A nanobody against chloroplast outer envelope pore protein 21B

The surface covered by this nanobody ran across strands, loops and short helical segments of outer envelope pore protein 21B, a chloroplast protein from Brassicaceae. It mixed acidic and basic side chains with exposed aromatic rings.

Target sequence: METSLRYATNSRSLKIHAKEKFPVNSKTRLQLHGELDTGAGVPSYFCAMIRHFFHEASTSLGVGLHYDKREKLRCLVRGKKKFPVITDEVVTFNIKGRCDFDQDFVQRNAKGAAEFDWNIWKFQKDQDVRLRIGYEMFEKVPYLQIRENNWTFNTNLKGKWNVRFDL

Starting nanobody: DVQLVESGGGLVQPGGSLRLSCAASESFFKYYLMAWYRQGPGEQRELVAVIRSKGTAEYADSVKGRFTISRDNAKNMVYLLMSNLRPEDTAVYYCNRRRNGPWGQGTQVTVSS

Structure prediction before any mutation:
Amino acid sequence: METSLRYATNSRSLKIHAKEKFPVNSKTRLQLHGELDTGAGVPSYFCAMIRHFFHEASTSLGVGLHYDKREKLRCLVRGKKKFPVITDEVVTFNIKGRCDFDQDFVQRNAKGAAEFDWNIWKFQKDQDVRLRIGYEMFEKVPYLQIRENNWTFNTNLKGKWNVRFDL
Amino acid sequence: DVQLVESGGGLVQPGGSLRLSCAASESFFKYYLMAWYRQGPGEQRELVAVIRSKGTAEYADSVKGRFTISRDNAKNMVYLLMSNLRPEDTAVYYCNRRRNGPWGQGTQVTVSS
């Protein structure tokens, strides 16, 4: 089980995130995850997803179900593809997309993004740093990520940010 | 997400040798660095060795001269040949691409008489 602490401007409370991955076979994975809102003491959401990995193309597709009290049940579909630009993941280019559908299969939301990752790993200090710069095409907003080891900071030009610490 | 499966651990006497294996499910494997980490009982996980896509290797000071990391890009495999093992090398060994990836089950290495 993978766990993390998360804080975001939109919720203004500390959240505990947990994820568990169950291999179905070498290319397909069942993934469960959810969050607990420590301020309210209740679960924020639960998500179950089946992901299929096309390893020859560094591509994944996923379908899943997301539940929370406010929006109720949604179906989601997502895809991701990675392109190595400079070896050892020094620079990569990523594209990703996601669509959410309500119970009547009406599209409620869509997201699409392109991003560059610049990664530096200092072996002697075991310090792994990532700078990610991306653009979300539907909201038309640039975004930035900085990761250092277990810490991740995300922000965009619309003033939203979040911090994550991997336990 | 890359699937990484560690194997080859076991019980050995001091001075013995083991070869650990890591199978990777990644078509761009030859373009990625790979690393071995270890975690002893009650200890923090530590970086042991890294091998870059071009074959260049680096080692923690505690294992220099005793451990050899290698890779086989045709089989998508990474190996850690451990020689002249010591009791302090007792740990669960993990392979990973970077510090921030998901961790597998690892493979137990125990050095004891």

Residues are numbered sequentially along each chain, without an antibody numbering scheme, and CDR1 to CDR3 are the nanobody's variable loops. All structures were predicted, and every change in binding came from a computational model's assessment of them, with nothing measured. Each step edited the current lead, meaning the best design up to that point.

Step 1 changed the binder's Arg99 to Tyr in CDR3 and gave a poorer predicted binder. Arginine had formed a salt bridge with target Asp126 and rested against target Asn149. The variant could not be placed reliably, so its contacts were unknown, but losing the positive charge beside an aspartate was a plausible cause.

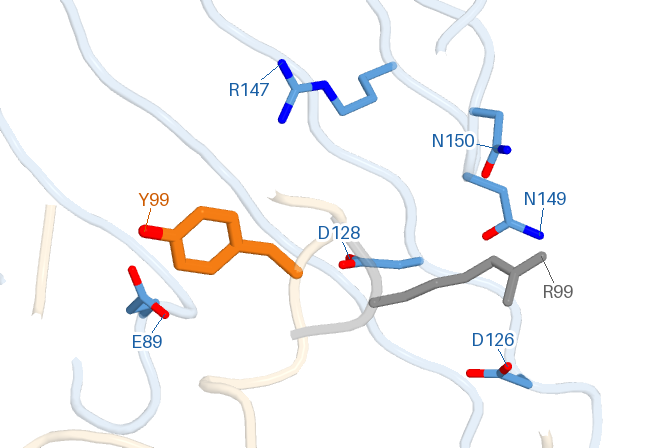
Arg99 to Tyr, laid onto the earlier pose, with the old side chain gray, the new one orange and target residues, including Asp126 and Asn149, blue. Only one of the repeated predictions is pictured each time, with dashes for its possible hydrogen bonds; the text goes by what most predictions agree on, which may be fewer bonds.

Step 2 combined Ala35 to Gly in CDR1 with Ser53 to Val in CDR2, and came out far behind in the prediction. Alanine had touched target Trp121, while serine had hydrogen-bonded to target Asp88 through both backbone and side chain. No dependable binding arrangement emerged. Glycine removes a methyl group and valine puts a branched hydrocarbon where a hydroxyl was, so either could have been responsible.

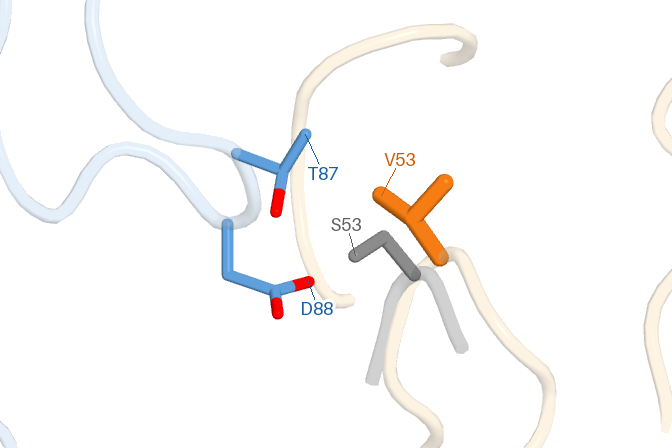
Ser53 to Val beside target Thr87 and Asp88.

In step 3, Ser27 to Asn in CDR1 scored about level with the current lead and was not kept. Serine had hydrogen-bonded to the backbone of target His55 and Glu56. Asparagine, also small and polar, kept the bond to Glu56 and held His55 through its own backbone, which may explain the similar result.

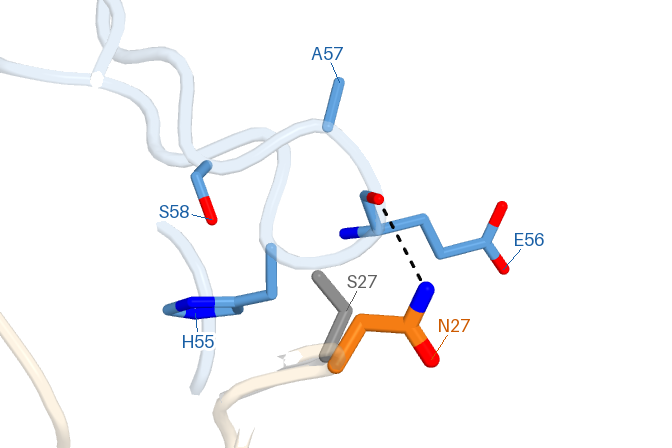
Ser27 to Asn near target His55, Glu56 and Ser58.

Step 4 paired Ser27 to Asp with Leu33 to Ile, both in CDR1, and the prediction was essentially unchanged. Aspartate lay against target His55 but gave up serine's hydrogen bonds. Isoleucine preserved leucine's contact with target Asp88 and Trp121, without the backbone bond to Asp88. Elsewhere, binder Arg98 gained a hydrogen bond to target Asn119, perhaps offsetting these losses. Neither edit was retained.

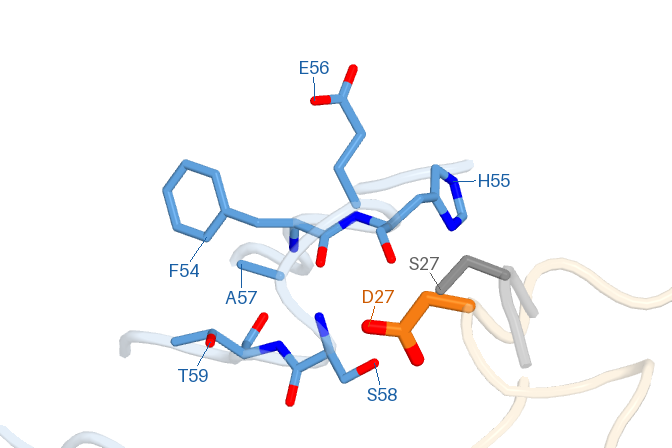
Ser27 to Asp alongside the target stretch from Phe54 to Thr59.

Step 5 made Phe28 to Tyr in CDR1 and Glu58 to Asp in CDR2, and came out about even in the prediction. Either ring sat against target Ser58 and Pro84, and either acid reached target Phe123. These conservative replacements appeared to do the same jobs, and the starting design remained the current lead.

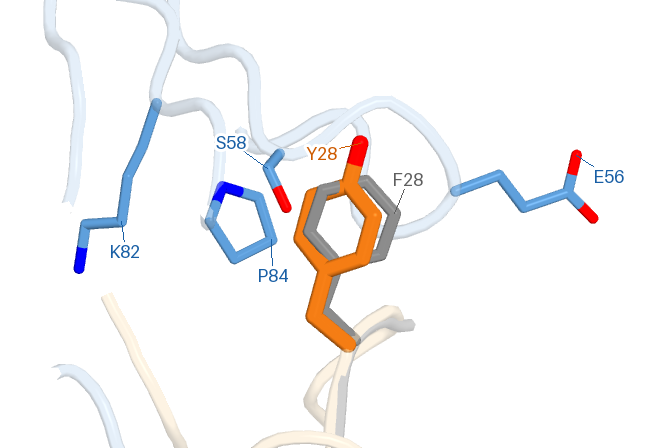
Phe28 to Tyr with target Ser58, Lys82 and Pro84.

With Leu33 to Phe in CDR1 and Asn100 to Gln in CDR3, the modelled interface deteriorated in step 6. Leucine had fitted against target Asp88 and Trp121, and asparagine had touched target Arg147 and bonded to the backbone of target Asn149. Both replacements were larger, but with the variant's position uncertain, contacts could not show which one mattered.

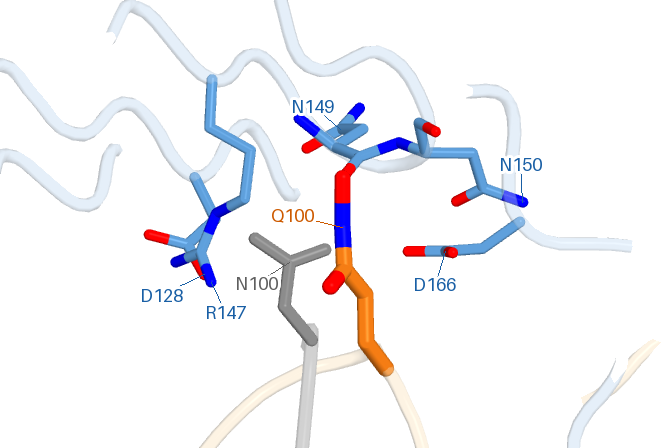
Asn100 to Gln near target Asp128, Arg147 and Asn149.

Step 7 changed Asn100 to His alone and produced a far better predicted binder. Histidine kept asparagine's contacts, including the bond to the backbone of target Asn149, while adding a hydrogen bond to target Arg147 and contact with target Asp128. Nearby, binder Arg98 gained a bond to target Asn119 and contact with target Trp121, though it also approached the like-charged Arg147. Histidine's flat ring can both donate and accept hydrogen bonds, which probably suited this patch of mixed charge. The variant became the current lead.

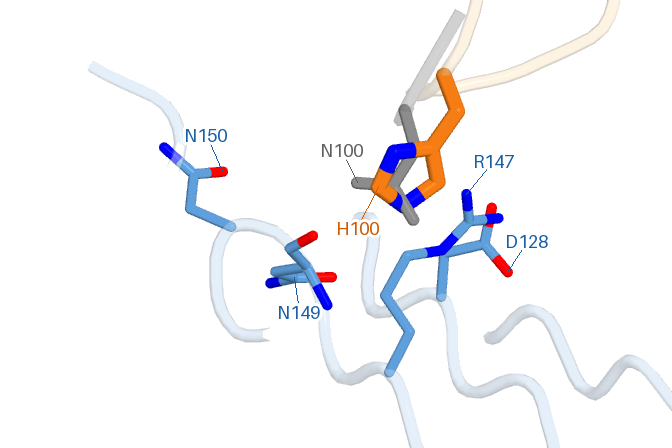
Asn100 to His among target Asp128, Arg147, Asn149 and Asn150.

Step 8, Phe28 to Trp together with Arg99 to Asn, scored far below the current lead. Phenylalanine had rested on target Ser58 and Pro84, while arginine had paired with target Asp126 and hydrogen-bonded to target Asn149 and Asn150. The variant had no trustworthy placement. Removing arginine's charge echoed step 1, although the bulkier tryptophan might also have contributed.

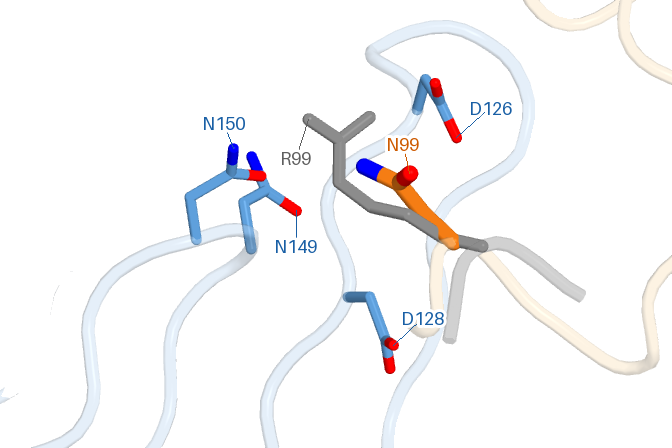
Arg99 to Asn near target Asp126, Asn149 and Asn150.

Step 9 joined Ser27 to Asp with Arg97 to Pro in CDR3, and the modelled interface deteriorated sharply. Aspartate again touched target His55 without serine's hydrogen bonds. Proline made no lasting contact where arginine had formed a salt bridge with target Glu89. Binder Tyr31 also lost touch with target Thr87, and binder Tyr37 with target Asp126. Since Asp27 had been tolerated in step 4, proline was the likelier cause, perhaps by constraining the backbone as well as removing a charge.

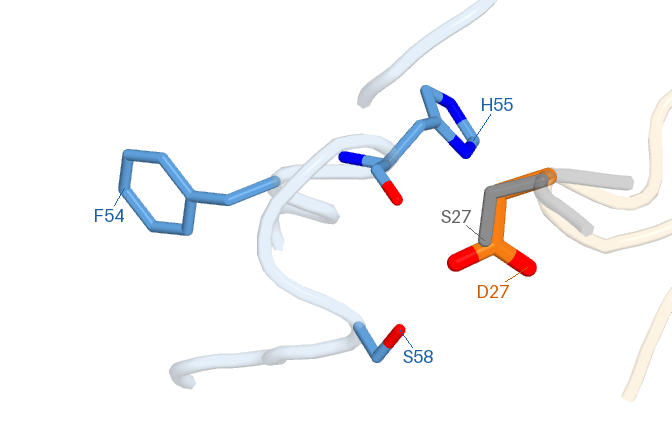
Ser27 to Asp near target Phe54, His55 and Ser58, with the old binder laid onto the new pose.

In step 10, Ser53 to Ala was neither a better nor a poorer predicted binder, and was set aside. Alanine lost the side-chain hydrogen bond to target Asp88, kept the backbone one and touched target Thr87. The hydroxyl therefore seemed dispensable, at least when its replacement was small.

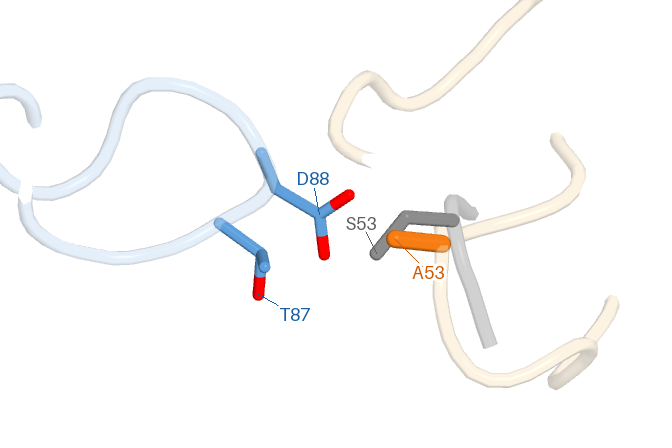
Ser53 to Ala beside target Thr87 and Asp88.

Step 11 combined Phe28 to Tyr with Ala35 to Ser and came out ahead in the prediction. Tyrosine kept the ring's contacts with target Ser58 and Pro84. Alanine had no consistent target contact in the current lead, and serine only grazed target Trp121. Binder Arg99 also settled against target Asp126. These small shifts did not clearly explain the gain, and although Tyr28 had appeared in the level result of step 5, neither edit was tested alone. Both were carried forward.

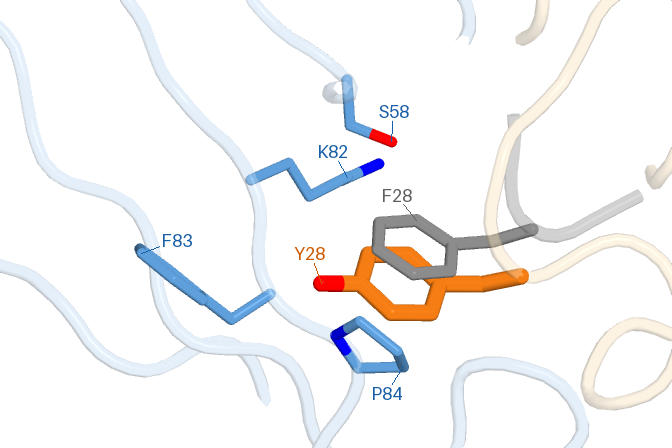
Phe28 to Tyr near target Ser58, Phe83 and Pro84.

Step 12 made Ser27 to Gly and Leu33 to Gln, and the modelled interface improved. Glycine gave up serine's bonds to target Glu56 and Ser58 but kept the backbone bond with target His55. Glutamine preserved leucine's contacts with target Asp88 and Trp121 and added a hydrogen bond to target Glu89, while binder Tyr31 gained contact with target Pro84. An amide on a flexible stem plausibly suited a site both aromatic and acidic, and glycine may have let the loop adjust, but their shares could not be separated. Both entered the current lead.

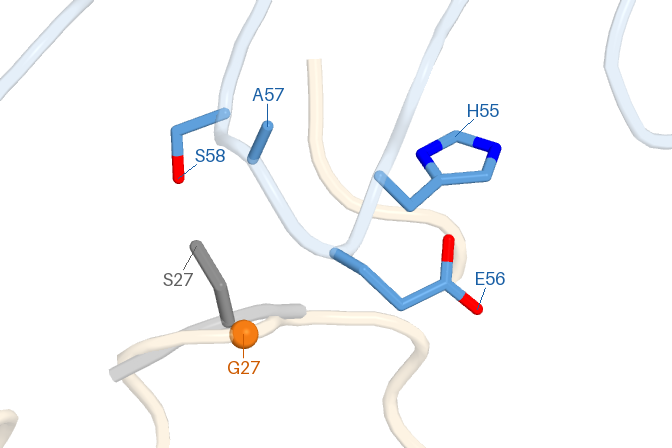
Ser27 to Gly near target His55, Glu56 and Ser58.

Step 13, Tyr32 to Trp in CDR1 with Ser53 to Glu, gave a far poorer predicted binder. Tyrosine had lain against target Pro84 and Glu89, and serine had bonded to target Asp88. No reliable complex was obtained. Glutamate could have been repelled by Asp88, or tryptophan could have crowded its site.

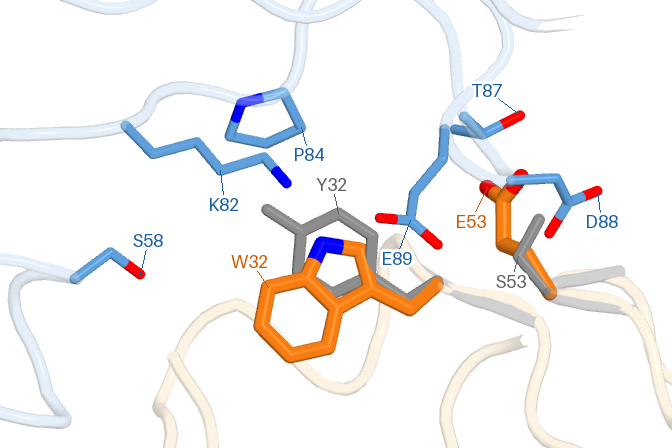
Ser53 to Glu and Tyr32 to Trp, laid onto the earlier pose, with target Pro84, Asp88 and Glu89.

Step 14 paired Tyr31 to Ile in CDR1 with His100 to Asp, and scored below the current lead. Isoleucine retained tyrosine's contacts with target Pro84 and Thr87 and its backbone bond with target Asp88. Aspartate formed salt bridges with target Arg130 and Arg147, but sat close to the negative target Asp128 and lost hold of target Asn149. That trade was the likelier source of the decline, a reminder that new salt bridges need not improve a design.

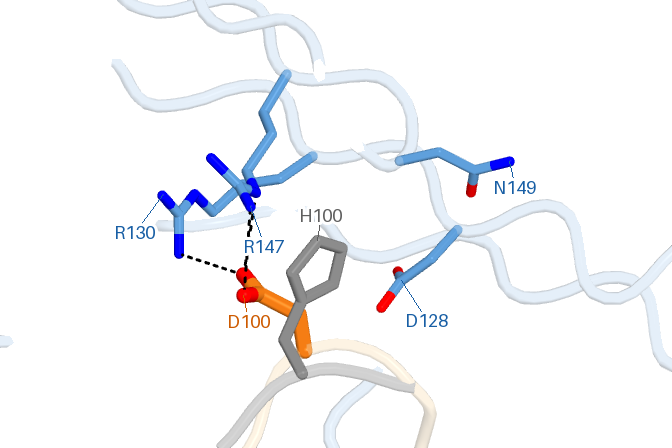
His100 to Asp among target Asp128, Arg130, Arg147 and Asn149.

In step 15, Arg97 to Leu came out behind in the prediction. Leucine still touched target Glu89 but could not form arginine's salt bridge. The edit also removed a positive charge from beside target Lys82, so the attraction to Glu89 apparently outweighed that repulsion.

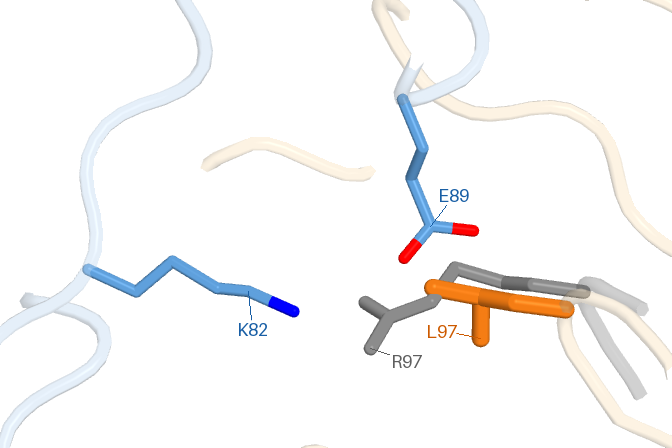
Arg97 to Leu with target Lys82 and Glu89.

The best design overall was the one from step 12, a far better predicted binder than the start, with a confidently modelled interface. It carried Ser27 to Gly, Phe28 to Tyr, Leu33 to Gln, Ala35 to Ser and Asn100 to His.

Final nanobody: DVQLVESGGGLVQPGGSLRLSCAASEGYFKYYQMSWYRQGPGEQRELVAVIRSKGTAEYADSVKGRFTISRDNAKNMVYLLMSNLRPEDTAVYYCNRRRHGPWGQGTQVTVSS

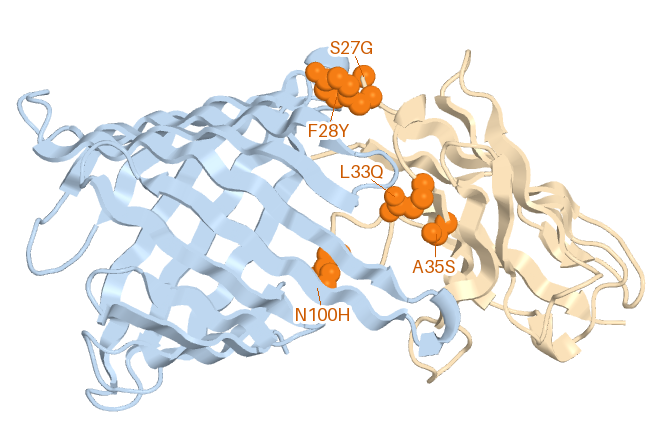
The whole final complex, with the target pale blue, the binder pale orange and side chains that differ from the start as orange spheres.

Against this target, the predictions favored a CDR3 whose arginines met the target's acids: binder Arg97 with Glu89, Arg98 with Glu89 and Asp128, and Arg99 with Asp126. Histidine at binder position 100, reaching target Asp128, Arg147 and Asn149, was the only gain traced to a single edit.

In the binder's CDR1, they favored tyrosines at 28, 31 and 32 around target Pro84, along with glutamine at 33 and small residues at 27 and 35, although the gains in this loop came only in pairs. Binder position 53 accepted serine or alanine, with its backbone bonded to target Asp88. Unedited binder residues also supported the modelled interface, with Leu47 and Val50 covering target Trp121 and Phe123, and Asp1 pairing with target Lys21 and Arg29.

The clearest thing to avoid, on these predictions, was replacing binder Arg97 or Arg99 with an uncharged residue. Paired edits also cast suspicion on valine or glutamate at 53, aspartate or glutamine at 100, glycine at 35, phenylalanine at 33, and tryptophan at 28 or 32.